A binder for this site on a Burkholderiaceae protein of the calcium/calmodulin dependent kinase II association family faces a mixed chemical problem. Nonpolar side chains and a glycine lie among acidic and basic residues, so it must cover greasy surface while accommodating charges that prefer water.

Target sequence: MNEEQRILAREQERAQAMIRADIETLSDILSDSLVWVHSSARVQSKSEFLQTLGARDTRYLDIEFDDCVVRIYGGAAVVTGLARMRAEIAGTEKSLRNRYTAVWSREGGRWRMISWQSTALPAEQASGVAR

Starting minibinder, 74 residues: NLSESEELKALEEEYRELVRLFFRPLSQNPDSNRRREELEQRFYRLARRFVATTDPEEKKRLLRLMKKVIKALQ

This is the structural model for those sequences.
Amino acid sequence: MNEEQRILAREQERAQAMIRADIETLSDILSDSLVWVHSSARVQSKSEFLQTLGARDTRYLDIEFDDCVVRIYGGAAVVTGLARMRAEIAGTEKSLRNRYTAVWSREGGRWRMISWQSTALPAEQASGVAR
Amino acid sequence: NLSESEELKALEEEYRELVRLFFRPLSQNPDSNRRREELEQRFYRLARRFVATTDPEEKKRLLRLMKKVIKALQ
Repeated sequence: MNEEQRILAREQERAQAMIRADIETLSDILSDSLVWVHSSARVQSKSEFLQTLGARDTRYLDIEFDDCVVRIYGGAAVVTGLARMRAEIAGTEKSLRNRYTAVWSREGGRWRMISWQSTALPAEQASGVAR
Repeated sequence: NLSESEELKALEEEYRELVRLFFRPLSQNPDSNRRREELEQRFYRLARRFVATTDPEEKKRLLRLMKKVIKALQ
């Protein structure tokens, strides 16, 4: 398996751990230096992110990726793509379609995510679509 | 006695409180980075098990263990 495939596999593992609220697995995948920027512009550290998922204040119900491109620069990798997610946030289910950039760093022989940045796609139609 | 559904909601709320307490930023002098890291990993493992189980008795046992880990971290 080449490094691109390894990074995409880590991205899938992260998504599944988020769906399961598995903060043990997430603590290994996420770097201590993590900066997670939500499409709302809210910024979370690793600790804040794990608290939000562990306390189930945000519950991810489904996460799918499309159009993923991995570019590797030595010990860093940049992933861009489309993330489609269903989540329950503050008791309200939301469907999210975000373009994203994720940055991974090789730390101690493991790829760990150091940055997530996302931008919401424009709503195709504002008329009451619930996802 | 509460119904099982109401009991599970109460256990979930207690769990959420413990997770928030665990992640509260604290100013402290760590005695050992290795000991602290081990306690934190134990908390993560207990939280994973709490979310994964549907058994209220196991949930109660896990909460007791999580409280002990939080006390040891303070």

All structures and outcomes here are computed predictions about the interface, not measurements.

On the binder's first helix, Tyr15, Arg16 and Val19 cover target Gly54 and Ala55, Phe23 rests on target Ser47, Leu50 and Gln51, and Glu12 and Arg20 form salt bridges to target Arg56 and Asp57, respectively. The second helix mainly faces target Asp22, Ile23 and Glu24. Each mutant is built on and compared with the reference, the best design so far.

## Mutant 1

For Ser5→Ala/Lys9→Ala/Tyr44→Leu/Val51→Ile, the predicted effect on binding is favorable. Leu44 keeps the tyrosine's contacts with target Ile23 and Glu24 but gives up Ser27 and Leu50. Ile51, like valine, lies against target Arg56, and binder Arg20 gains contact with target Gln51. Positions 5 and 9 have no lasting partner. The aliphatic side chains may fit better, though no replacement can be credited alone. All four enter the reference.

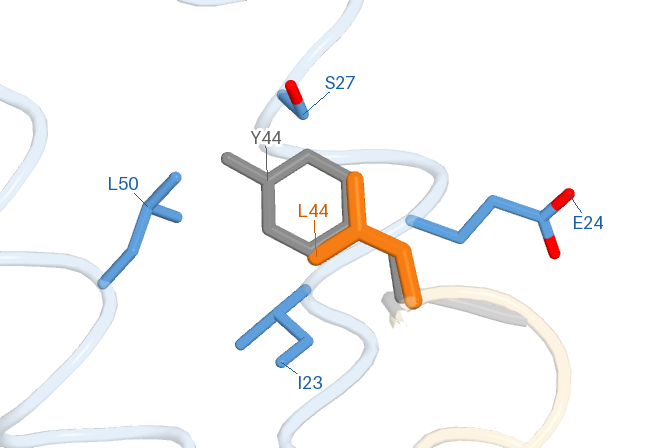
Tyr44→Leu beside target Ile23, Glu24, Ser27 and Leu50, with the old side chain gray, the new one orange and target residues blue. The close-ups each come from a single predicted structure, whose polar contacts are dashed; the text follows the consensus of the predictions, so the two can differ.

## Mutant 2

The binder with Val19→Ile is predicted to outbind the reference. Both side chains touch target Gln51, Gly54 and Ala55, so the extra carbon probably fills the same space more snugly. Although binder Arg20 stops packing against target Gln51, Ile19 is carried forward.

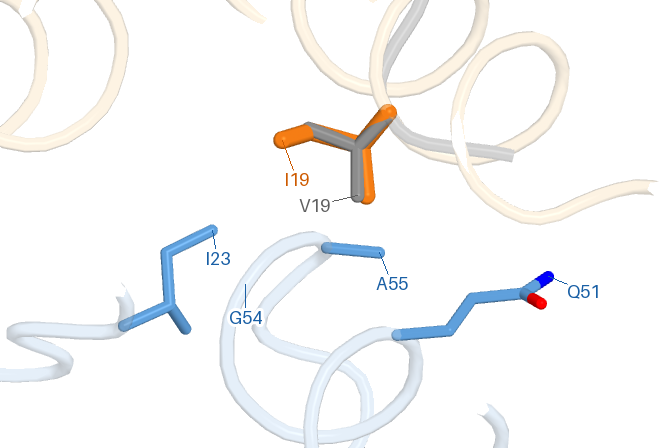
Val19→Ile with target Ile23, Gln51, Gly54 and Ala55.

## Mutant 3

With Ile19→Val/Arg48→Lys/Pro56→Val, the modelled binder underperforms the reference. Val19 loses target Gln51. Lys48 keeps salt bridges to target Asp22 and Glu24 but no longer packs against the latter. Binder Ile51 picks up target Ala21, while binder position 56 stays out of contact. Undoing the previous gain plausibly contributes, and the reference stands.

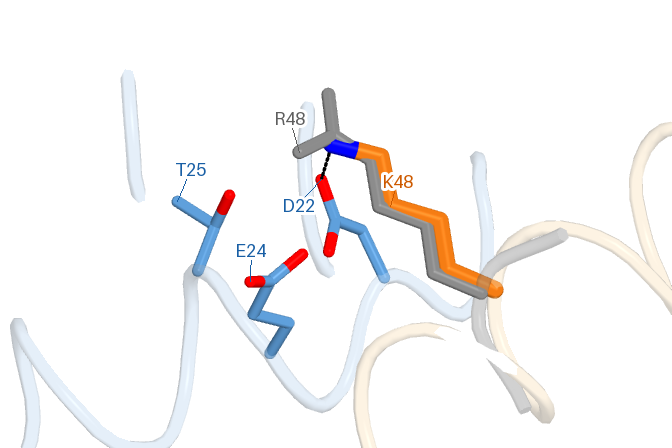
Arg48→Lys near target Asp22, Glu24 and Thr25.

## Mutant 4

As far as predicted binding goes, Tyr15→Phe/Arg16→Asn/Ile19→Leu/Phe23→Leu is strongly detrimental. No reliable bound arrangement emerges, so only the old contacts can guide us. These residues cover the target from Ser47 to Ala55, and Tyr15 hydrogen-bonds to the backbone of target Gly54. Removing its hydroxyl while reshaping three neighbors may undo the first helix's fit.

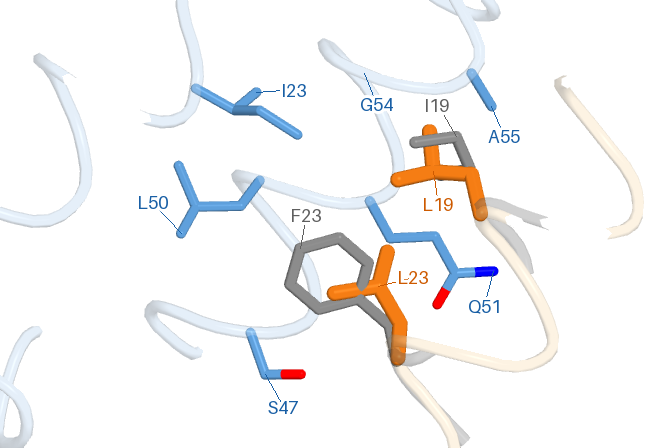
Phe23→Leu and Ile19→Leu laid onto the earlier pose, with target Ile23, Ser47, Leu50, Gln51, Gly54 and Ala55.

## Mutant 5

In the mutant Ile19→Trp/Phe23→His/Arg45→Val/Ile51→Trp, computed binding is diminished. Trp19 reaches target Ile23 and hydrogen-bonds to Gln51, while His23 bonds to the target Ser47 backbone but leaves Ile23. Trp51 stays on target Arg56. However, binder Val45, Ala47 and Arg48 lose target Glu24, Ile23 and Asp22, respectively. The bulky rings may unseat the second helix: new hydrogen bonds do not guarantee a better interface.

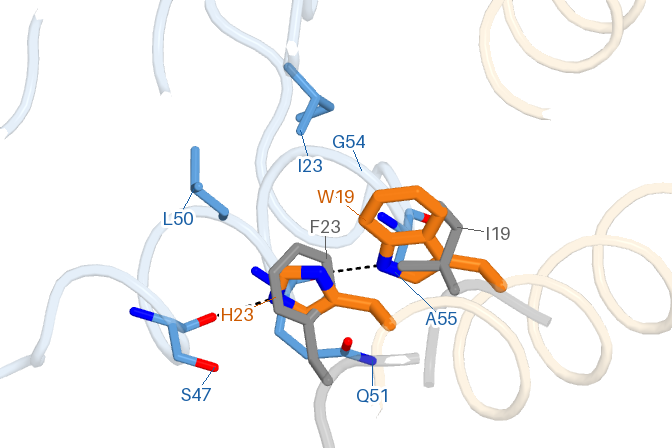
Ile19→Trp and Phe23→His with target Ile23, Ser47, Leu50, Gln51, Gly54 and Ala55.

## Mutant 6

For Leu44→Glu, the binding prediction is highly unfavorable. Leucine lies against target Ile23 and Glu24, whereas the mutant cannot be placed with confidence. A carboxylate here would probably shed water against the isoleucine and be repelled by the target's glutamate.

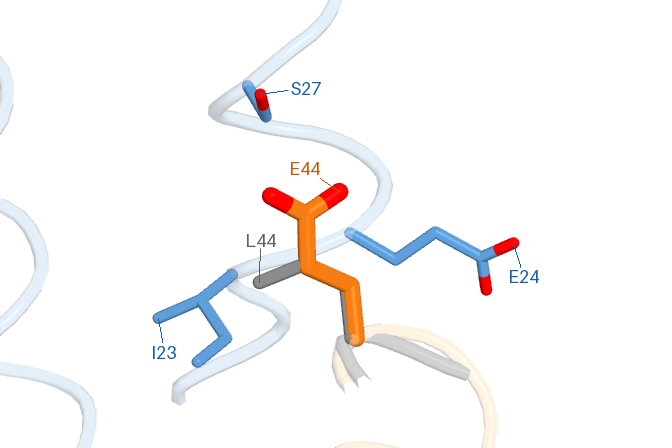
Leu44→Glu laid onto the earlier pose, near target Ile23, Glu24 and Ser27.

## Mutant 7

The binder with Glu12→Arg/Tyr15→Val/Arg16→Val/Phe23→Tyr is expected to fall far short of the reference, and its placement is uncertain. Arg12 would swap a salt bridge to target Arg56 for like charges. The valines shorten the side chains covering target Gly54 and Ala55, and Tyr23 adds a hydroxyl near nonpolar target Ile23 and Leu50. Any of these could contribute.

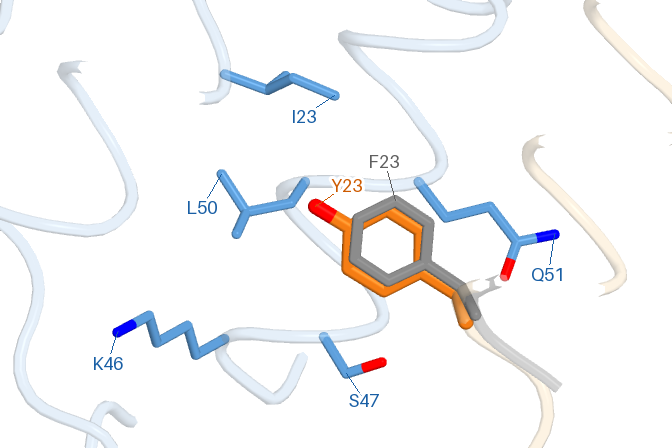
Phe23→Tyr laid onto the earlier pose, with target Ile23, Lys46, Ser47, Leu50 and Gln51.

## Mutant 8

With Phe23→Leu/Arg45→Glu/Ala47→Leu/Arg48→Trp, the modelled binder greatly underperforms the reference and finds no convincing position. Both arginines face target Glu24, and Arg48 also pairs with target Asp22, so the charge match probably suffers. Losing the Phe23 ring and enlarging Ala47 may also disturb packing around target Ile23.

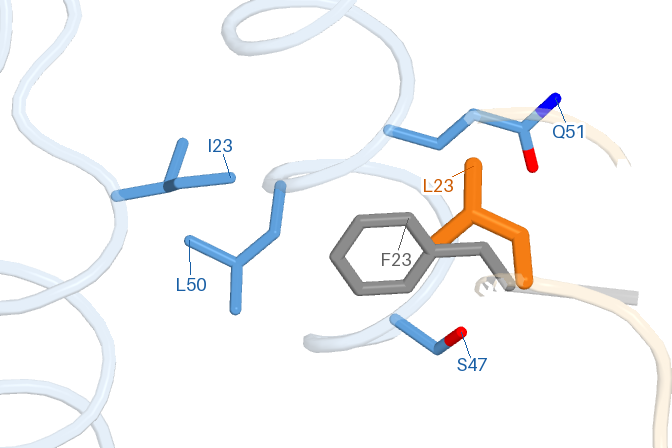
Phe23→Leu laid onto the earlier pose, with target Ile23, Ser47, Leu50 and Gln51.

## Mutant 9

For predicted binding, Glu12→Asn/Tyr15→Arg/Arg16→Pro/Arg20→Ala is detrimental. The binder docks differently: Asn12 hydrogen-bonds to target Thr101 and Ser115, Pro16 meets target Gln117, and Arg15 has no lasting partner. Losing the links to target Arg56 and Gly54, along with putting proline in a helix, may disfavor the original arrangement.

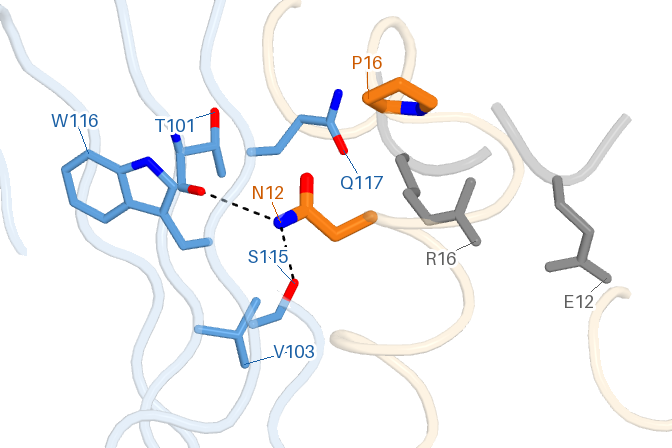
Glu12→Asn and Arg16→Pro, with the old binder laid onto the new pose near target Thr101, Val103, Ser115, Trp116 and Gln117.

## Mutant 10

For Asn33→Ser/Arg45→Ser, the computed effect on binding is favorable. Position 33 makes no steady contact, Ser45 only grazes target Glu24 where arginine packed against it, and binder Arg48 loses its salt bridge to target Asp22. These contacts do not explain the gain. Both serines join the reference.

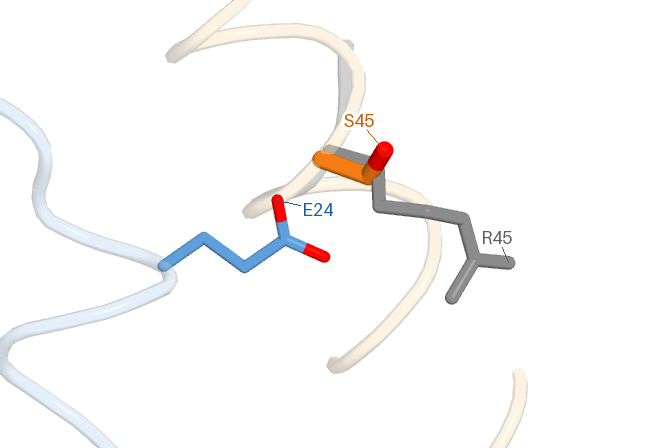
Arg45→Ser beside target Glu24.

## Mutant 11

The binder with Arg48→Lys/Ile51→Ala is predicted to trail the reference badly, with no dependable complex. Alanine is probably too short to replace Ile51 against target Arg56. Lysine keeps the charge facing target Asp22 and Glu24 but lacks arginine's broad hydrogen-bonding group. The two effects cannot be separated here.

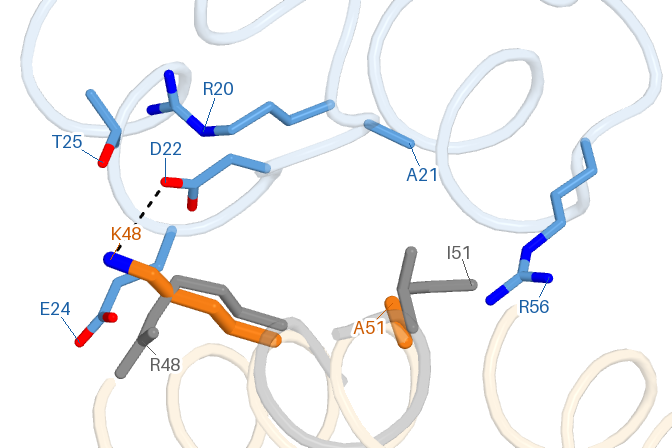
Arg48→Lys and Ile51→Ala with target Arg20, Ala21, Asp22, Glu24, Thr25 and Arg56.

## Mutant 12

With Arg20→Glu/Gln41→Ile, the modelled binder performs far below the reference and has no trustworthy placement. Binder Arg20 pairs with target Asp57 in the reference, whereas Gln41 only brushes target Ser27. Turning attraction into repulsion is the likelier cause, though it is not tested alone.

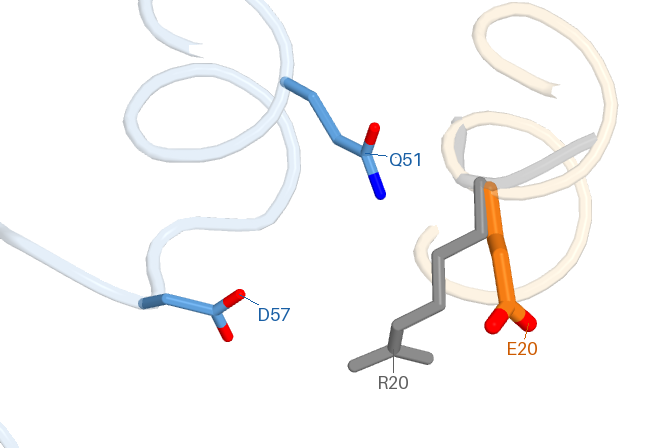
Arg20→Glu laid onto the earlier pose, near target Gln51 and Asp57.

## Mutant 13

As far as computed binding goes, Ser3→Thr/Ile19→Val/Leu44→Tyr/Arg48→Lys is detrimental. Position 3 stays out of contact, and Val19 again loses target Gln51. Tyr44 regains target Ser27 and Leu50, and Lys48 forms salt bridges to both target Asp22 and Glu24. Wider contact apparently cannot offset the cost, which may lie in the valine and lysine shared with mutant 3.

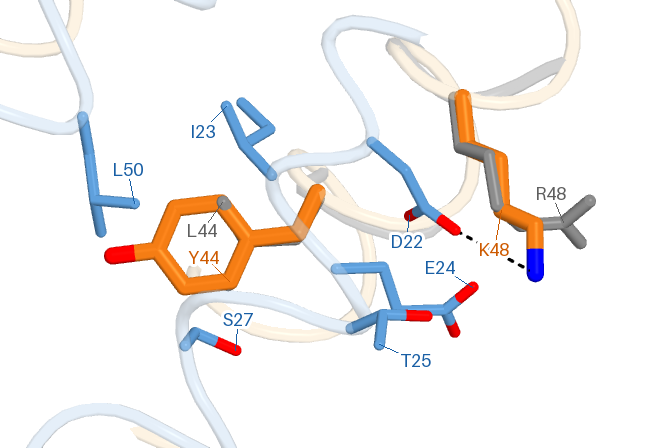
Leu44→Tyr and Arg48→Lys with target Asp22, Ile23, Glu24, Thr25, Ser27 and Leu50.

## Mutant 14

In the mutant Arg48→Leu, predicted binding is sharply diminished, and no clear docking emerges. Arginine lies against target Asp22 and Glu24 and forms a salt bridge with the latter. Leucine offers neither the reach nor the charge, which suggests that this acidic patch needs a long, basic partner.

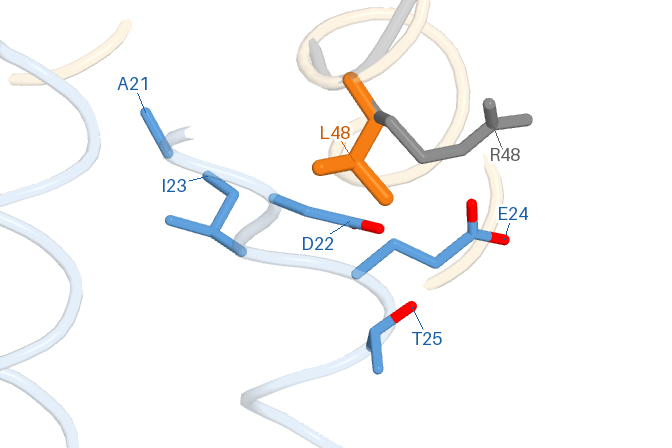
Arg48→Leu laid onto the earlier pose, beside target Ala21 through Thr25.

## Mutant 15

For Glu7→Gln, the binding prediction is neutral. Neither side chain makes lasting contact from this spot on the first helix, so its charge seems to matter little. The reference keeps Glu7.

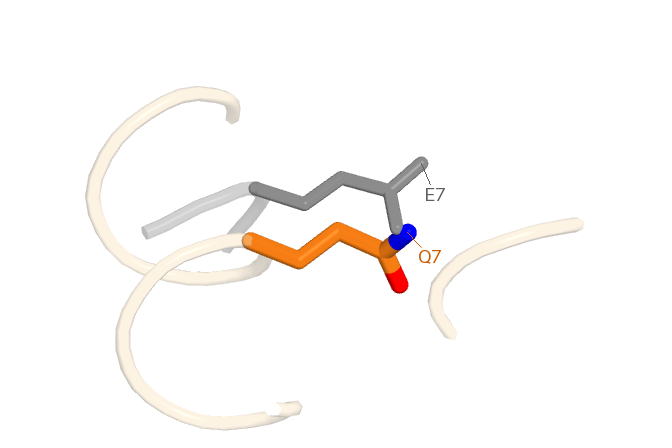
Glu7→Gln, with no target residue close enough to draw.

## Mutant 16

The binder with Tyr15→Glu/Phe23→Tyr is expected to underperform the reference by a wide margin, and its bound position is unresolved. Glutamate removes the ring and hydroxyl that suit target Gly54, whose lack of a side chain leaves the backbone accessible. Tyr23 again brings a polar group toward target Ile23 and Leu50. Either could be responsible.

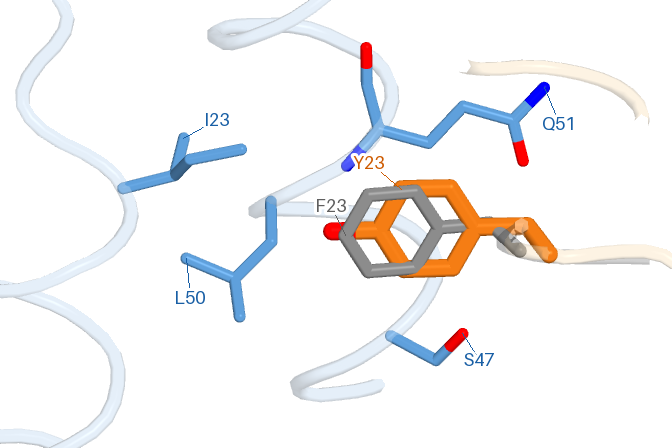
Phe23→Tyr laid onto the earlier pose, with target Ile23, Ser47, Leu50 and Gln51.

## Mutant 17

With Glu12→Trp, the modelled binder underperforms the reference. Glu12 has no steady contact in this reference, although it pairs with target Arg56 in earlier models. Trp12 leans on that arginine while binder Ile51 loses it, so the ring may simply displace a more useful contact.

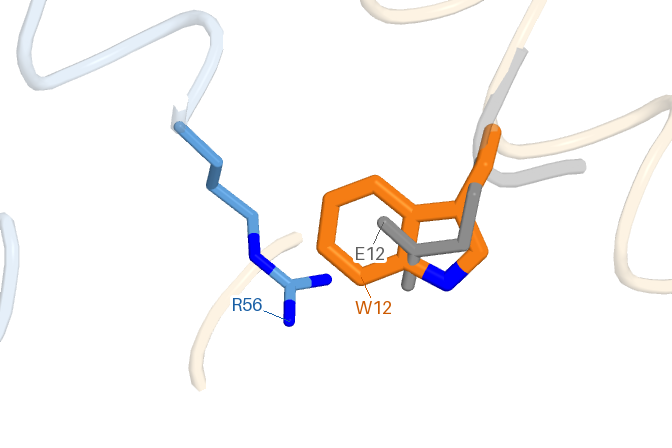
Glu12→Trp beside target Arg56.

## Mutant 18

For predicted binding, Glu17→Ala/Arg64→Ala/Lys71→Ala is beneficial. None of these positions, on the first and third helices, steadily touches the target before or after, so contacts give no explanation. Alanine favors helices and might help indirectly. All three replacements are kept.

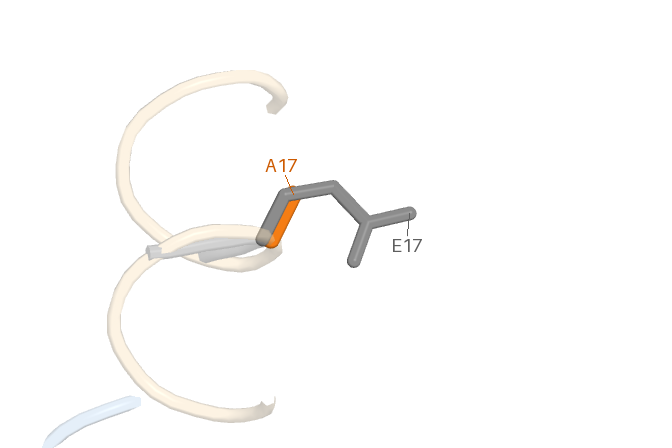
Glu17→Ala, with no target residue close enough to draw.

## What the target favors

Mutant 18 is the overall best, combining its alanines with the replacements from mutants 1, 2 and 10. Its interface is confidently predicted, and it ranks far above the start.

Final sequence: NLSEAEELAALEEEYRALIRLFFRPLSQNPDSSRRREELEQRFLSLARRFIATTDPEEKKRLLALMKKVIAALQ

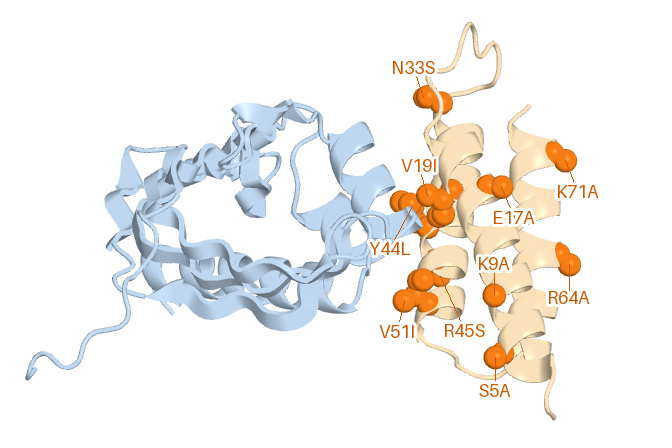
The final complex, with the target pale blue, the binder pale orange and side chains that differ from the start as orange spheres.

The predictions favor a closely fitted nonpolar center. Single replacements support isoleucine over valine at binder position 19, against target Gln51, Gly54 and Ala55, and leucine over glutamate at 44, against target Ile23 and Glu24. Grouped replacements suggest, less directly, keeping Tyr15 on the target Gly54 backbone, Phe23 on target Ile23 and Leu50, a small Ala47 on target Ile23, and Ile51 along target Arg56.

Around that center, they favor complementary polar groups. The clearest is binder Arg48 at target Asp22 and Glu24. Binder Arg20 and Glu12 pair with target Asp57 and Arg56, and binder Arg16 hydrogen-bonds to the target Ala55 backbone. The models argue against acids facing the target's acids, a nonpolar residue at 48, tryptophan at 12, and wholesale changes to the first helix's contact face. They reward matching shape and charge more than added contacts.